# Nanobody variants against a helical face of collagen beta-1,O-galactosyltransferase

Target, collagen beta-1,O-galactosyltransferase from Alteromonadaceae (possibly a single domain): MSFDRVEAANGDTLDVSTINALYNFSDSSYHKHMTSGELGCYLSHVRVWQKIVDEQLDYGVILEDDILLQDHIQHGLEAIENIQQPWDLIKLAEEPVKRKAVHQIPVGDFSLITYNKIPSRTCAQVISLSGAQKLLATSANINRPIDIELQYWWESQLNVFGLKPYIVKANHDEVSEIDRNLNRNKAKQSFFKKVVSGFYFLFKNKKELKKRLQKLNQQ

Starting nanobody: EVQLVESGGGLVQPGGSLRLSCAASGFTIDPLDIIGWVRRAPGKGEELVAYILPVLGLTDYADSVKGRFTISADISKNTAYLQMNSLRVEDTAVYYCAKANLYLPGDDYHWGQGTLVTVSS

A model of the two together, with the target as the first chain:
Amino acid sequence: MSFDRVEAANGDTLDVSTINALYNFSDSSYHKHMTSGELGCYLSHVRVWQKIVDEQLDYGVILEDDILLQDHIQHGLEAIENIQQPWDLIKLAEEPVKRKAVHQIPVGDFSLITYNKIPSRTCAQVISLSGAQKLLATSANINRPIDIELQYWWESQLNVFGLKPYIVKANHDEVSEIDRNLNRNKAKQSFFKKVVSGFYFLFKNKKELKKRLQKLNQQ
Amino acid sequence: EVQLVESGGGLVQPGGSLRLSCAASGFTIDPLDIIGWVRRAPGKGEELVAYILPVLGLTDYADSVKGRFTISADISKNTAYLQMNSLRVEDTAVYYCAKANLYLPGDDYHWGQGTLVTVSS
């Protein structure tokens, strides 16, 4: 299995007209204004999605800089190629917050799990052609940081799974995630929009997950 | 046209009471709406005073008003209320009603024009 590396977009070098054309100035769907770094991160993912579609790849693998590859990564990717049900995005690492698996399907030596709540980390994931198409269709109006946006899987009808055991480990002990989280916390926010967004996520995720589990259990 | 209209503000002495109303027109208050009261004092930022989520029977308040203010909604009158008791000088502000629906994506937020509450002796 071979990988193509896509160079990250730098939000700090984008001109104002490019930022305005890409960023949906309607910020009502998320309680914080996005930083230039968050927009650059989002655009890096868009570049991968666009490459998958332009080259008609079956899937692409996104790996961020601060990760540790496990010895069984090739075996895990081969298992993914044998998945029988539709999938759009498969998470390959989950740390530091552990999420509960509410459903699982065996795939060789691995399990394809459905999360109770999708973990926010985007450090290692696989995106299929269908996933790239869905994500590109919704990225014309960027409203949230990419890690948050992917948690709203029902808005793009994204079939998100995790692959257990995980084949990539994020280096969380010394990682700049603290610095990134601190920068995100400095962003201007609306308290009323924060309350609304929290309840919206709670209700929609619960309702849509129930529907998805019913479909998965009938397979 | 969807509108929120606040009323019930005015001048009151410390220790007094006022009841603010937020009447909706052009739509019906939905149990899945979240309704909040936000205030701005002169030269100060926004403070979320209270909110209500009728579908859960859930209310919450800023620490500065807890025990003194009560938010409620009367669906049959298409109106939300803020009962303000034991008013203090620091409660002086323009009070705004805000509404959003939990199942609508994005930017479906509505704000009223505000009503002034002045607490002074």

The site centres on a helical, largely hydrophobic stretch of the target that presents F191, F192, K193, V195, V196, F199 and F203. The nanobody covers it with all three CDR loops and framework residue L48. Numbering runs sequentially along each chain, not by an antibody scheme.

All structures and outcomes here come from prediction, and no affinity is measured. Each mutant is built on the baseline, the best design so far, and compared with it.

## CDR3 and CDR2 along the helix

The first edit, G106P, replaces a CDR3 glycine that only grazes target S29. It is expected to help, and the mutant becomes the baseline. The proline rests against target S197 and Y200, probably adding buried surface while stiffening the loop.

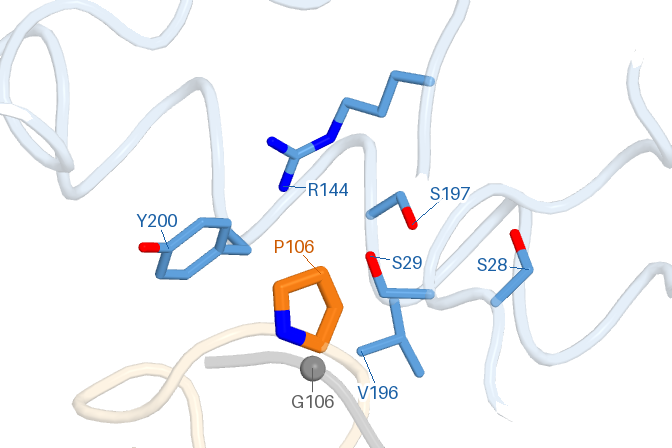
G106P near target S29, S197 and Y200, with the old residue in gray, the new one in orange and target residues in blue. The close-ups each come from a single predicted structure, whose polar contacts are dashed; the description keeps to bonds found in a majority of the models.

Y51R alters a CDR2 tyrosine lying on target V195 and F199, while Y103W alters a CDR3 tyrosine that brushes target K204. The pair is expected to hurt badly, and no reliable complex emerges. A charge against nonpolar side chains is a plausible cause, though the tryptophan may contribute.

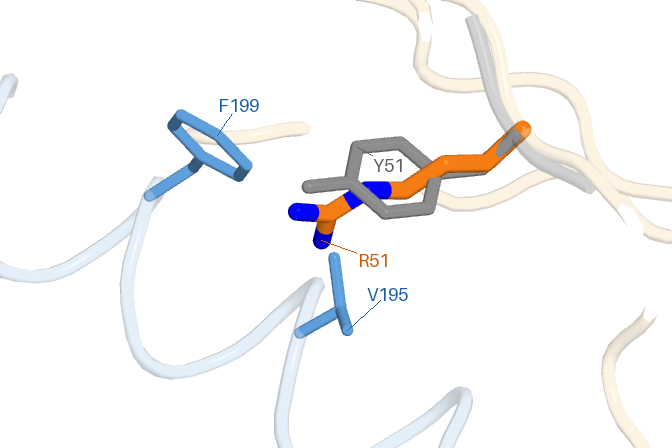
Y51R overlaid on the baseline pose, beside target V195 and F199.

The next mutant combines Y51V with L58F in CDR2, where both original residues contact target F199 and Y51 also meets V195. These edits are expected to hurt severely, leaving the binding mode uncertain. Both new residues are hydrophobic, which suggests that reach and shape also matter here.

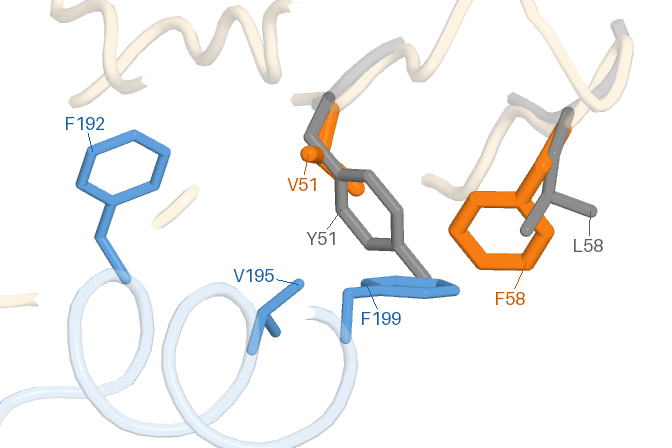
Y51V and L58F overlaid on the baseline pose, with target F192, V195 and F199.

P106M exchanges the CDR3 proline on target S197 and Y200 for methionine. On its own, it is expected to hurt greatly. The nanobody cannot be placed with confidence, perhaps because a flexible side chain cannot hold the loop as the proline ring does.

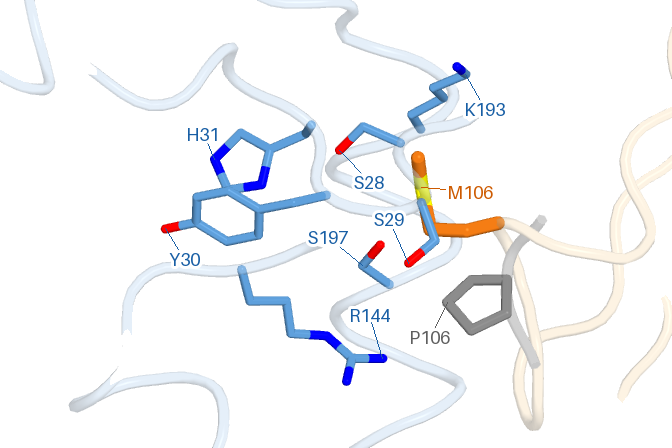
P106M overlaid on the baseline pose, near target S29, K193 and S197.

K99F and L104T change CDR3 residues that lightly touch target F192 and Y200, respectively. The expected effect is neutral, so neither is kept. Both new side chains remain at the fringe of the same contacts, which may explain why such different chemistry is tolerated.

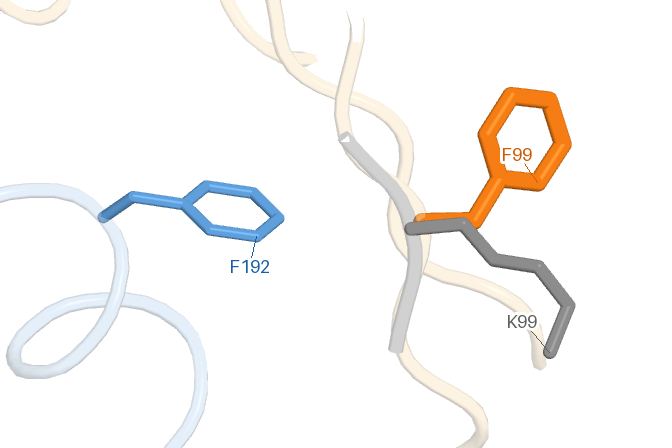
K99F beside target F192.

In CDR2, L53Y and L56Y replace two leucines that share target F203, with L53 also reaching F199. Together they are expected to hurt a great deal, and no dependable pose results. The larger, more polar rings may fit poorly against the target phenylalanines.

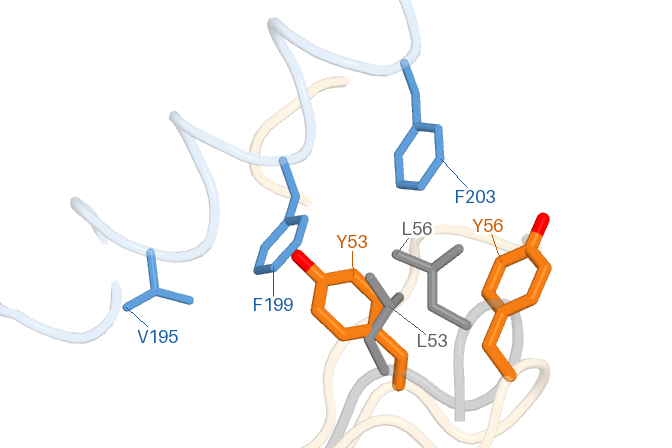
L53Y and L56Y overlaid on the baseline pose, with target V195, F199 and F203.

Y51M revisits the tyrosine on target V195 and F199, alongside A98L at a CDR3 alanine against target F192. This mutant is expected to hurt heavily and has no well-defined placement. Leucine may crowd F192, but every mutant lacking Y51 fares poorly, so loss of that ring is also a candidate.

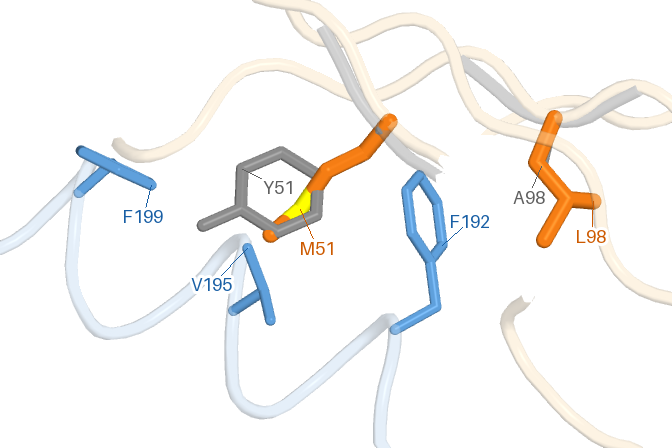
Y51M and A98L overlaid on the baseline pose, with target F192, V195 and F199.

P105V and P106N replace adjacent CDR3 prolines, the first skimming target Y200 and the second seated on S197 and Y200. The change is expected to hurt sharply, with no trustworthy pose. As with P106M, a loosened loop is a reasonable inference.

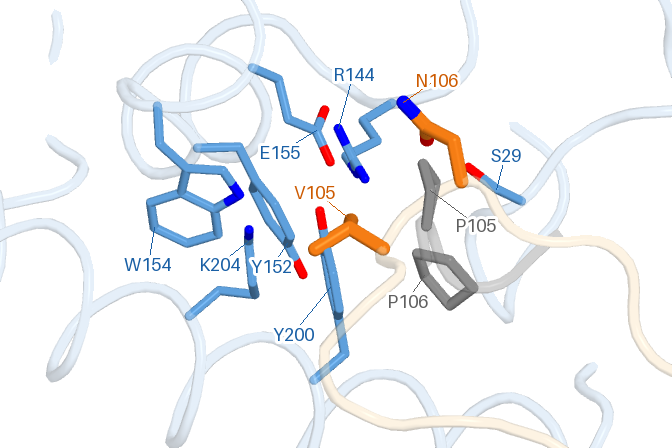
P105V and P106N overlaid on the baseline pose, near target S29, Y200 and K204.

## CDR1 at target V196 and F199

I34E puts glutamate in place of the CDR1 isoleucine that sits on target V196 and F199. It is expected to hurt severely. No convincing complex forms in the prediction, probably because burying a carboxylate against nonpolar groups is costly.

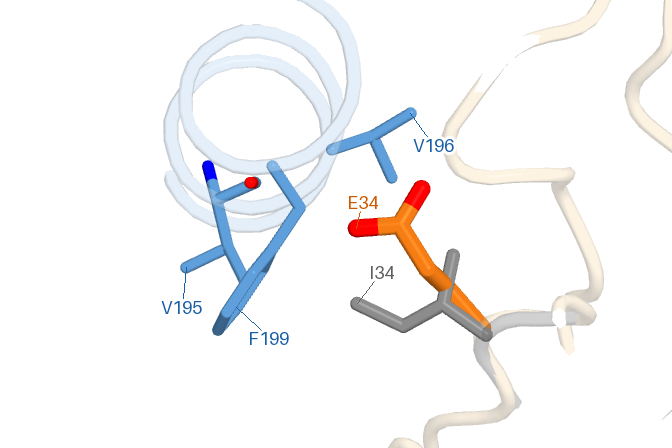
I34E overlaid on the baseline pose, facing target V195, V196 and F199.

I34A substitutes alanine at the same contact with target V196 and F199. This too is expected to hurt greatly, and the pose is unresolved. Since alanine adds no charge, the position seems to need nonpolar bulk.

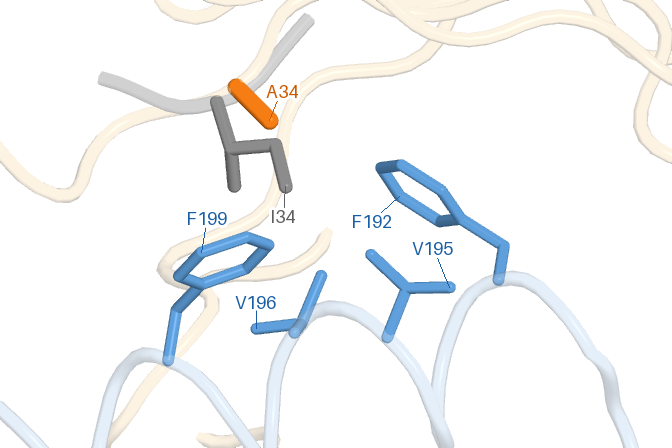
I34A overlaid on the baseline pose, facing target F192, V196 and F199.

I34W brings tryptophan to that site, paired with K99L at the CDR3 lysine that grazes target F192. The combination is expected to hurt badly and yields no reliable placement. Because position 99 tolerates phenylalanine in an earlier mutant, an oversized residue at 34 is the likelier cause.

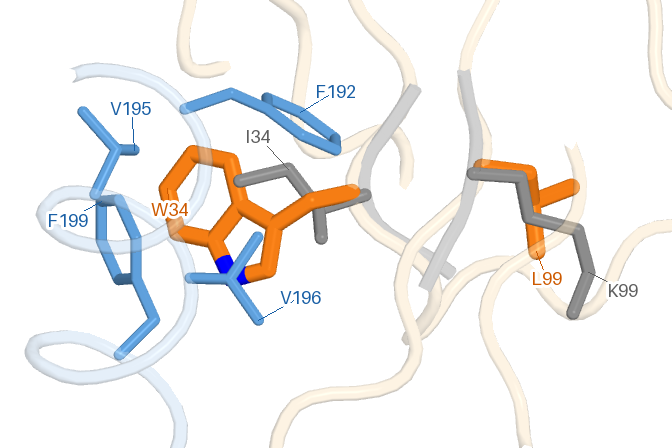
I34W and K99L overlaid on the baseline pose, with target F192, V196 and F199.

## The loops around target F192, F199 and F203

L32F changes a CDR1 leucine with no stable target contact, and Y109I changes a CDR3 tyrosine on target F192, K193 and V196. The two are expected to help, and both join the baseline. I109 retains F192 and K193, while F32 still lacks a steady partner. Binder V55 gains target F203 as L53 loses it, and binder Y103 settles onto target K204. This repacking may underlie the gain, but neither edit can be credited alone.

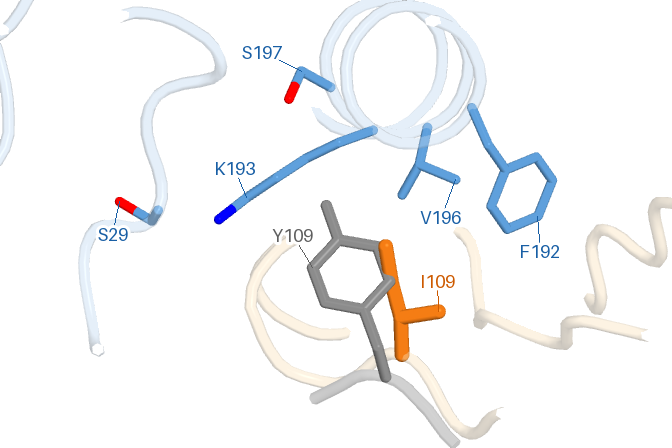
Y109I beside target F192, K193 and V196.

Within CDR3, A100L replaces an alanine on target V196, and Y103D replaces a tyrosine now lying along target F203, K204 and K207. This pairing is expected to hurt heavily, and its contacts cannot be assigned with confidence. Leucine may be too large, or any attraction between aspartate and the lysines may fail to repay the lost ring.

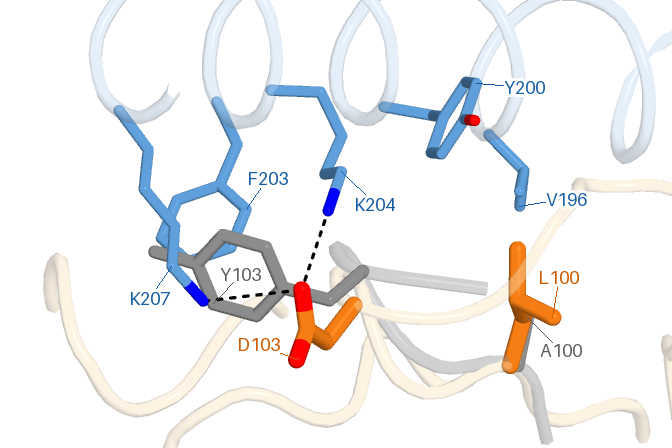
A100L and Y103D near target V196, F203, K204 and K207.

I34R and L102R introduce arginines where I34 meets target F192, V196 and F199, and CDR3 residue L102 meets F199 and F203. They are expected to hurt severely, with no credible pose. Long, charged side chains probably clash with this hydrophobic surface.

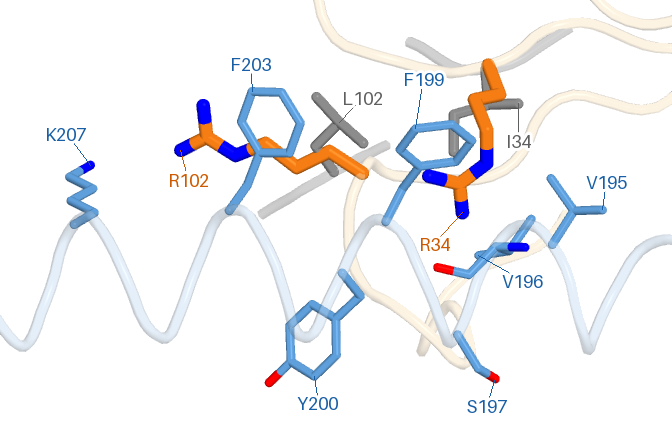
I34R and L102R overlaid on the baseline pose, with target V196, F199 and F203.

L102V shortens the same leucine on target F199 and F203, while D107T replaces a CDR3 aspartate in marginal contact with target K193. These edits are expected to help greatly, and both are carried forward. V102 keeps both phenylalanines, and T107 rests on target S28. Binder F32 now reaches target F203, binder P105 takes over target Y200 from P106, and P106 gains target S29. The smaller valine, the uncharged threonine or both may let CDR3 seat more closely.

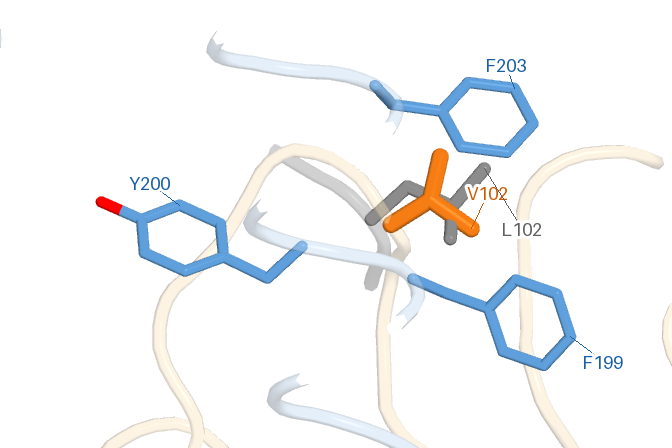
L102V beside target F199, Y200 and F203.

L53Y alters the CDR2 leucine on target F199, and P105S alters the CDR3 proline on target Y200. The mutant is expected to hurt badly, so the baseline stands. Y53 still meets F199, but S105 only brushes target V196 and Y200. Binder I34 and P106 lose V196, and L58 loses F199. In exchange, binder V102 gains V196 and a backbone-to-backbone hydrogen bond with Y200, and P106 regains Y200. The lost packing apparently outweighs these gains, and either edit could be responsible.

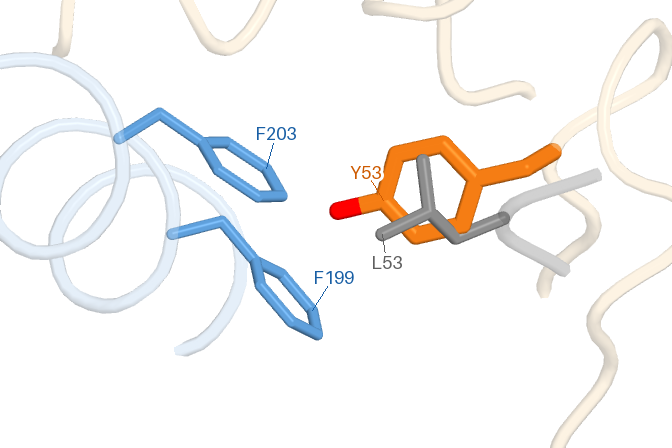
L53Y beside target F199 and F203.

## The interface as a whole

The best design carries L32F, L102V, G106P, D107T and Y109I, which together are expected to help greatly relative to the start. Its interface is predicted with confidence.

Final nanobody: EVQLVESGGGLVQPGGSLRLSCAASGFTIDPFDIIGWVRRAPGKGEELVAYILPVLGLTDYADSVKGRFTISADISKNTAYLQMNSLRVEDTAVYYCAKANVYLPPTDIHWGQGTLVTVSS

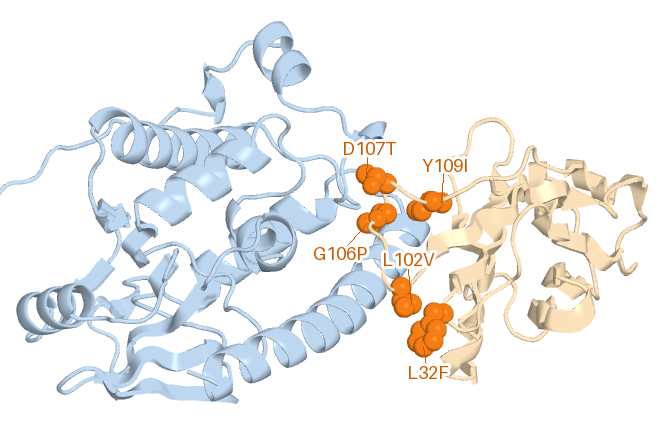
The final complex, with the target in pale blue, the nanobody in pale orange and side chains that differ from the start as orange spheres.

The predictions favor a closely fitted nonpolar surface along the target helix. Binder V38, L48, A98, I109 and W111 surround target F192, while I34 and A100 cover target V196. Binder I34, Y51, L53, L58 and V102 enclose target F199, and F32, V55, L56, V102 and Y103 meet target F203.

The clearest preferences, supported by single edits, are a medium-sized hydrophobic isoleucine at binder position 34 and proline at 106. Paired edits point less firmly to tyrosine at 51 and 103, leucine at 53, 56 and 58, alanine at 98 and 100, and proline at 105. They also favor F32 with I109, and V102 with T107, while positions 99 and 104 appear permissive. The predictions argue against placing charge on the hydrophobic face, shrinking I34, enlarging side chains that already fit and removing the CDR3 prolines.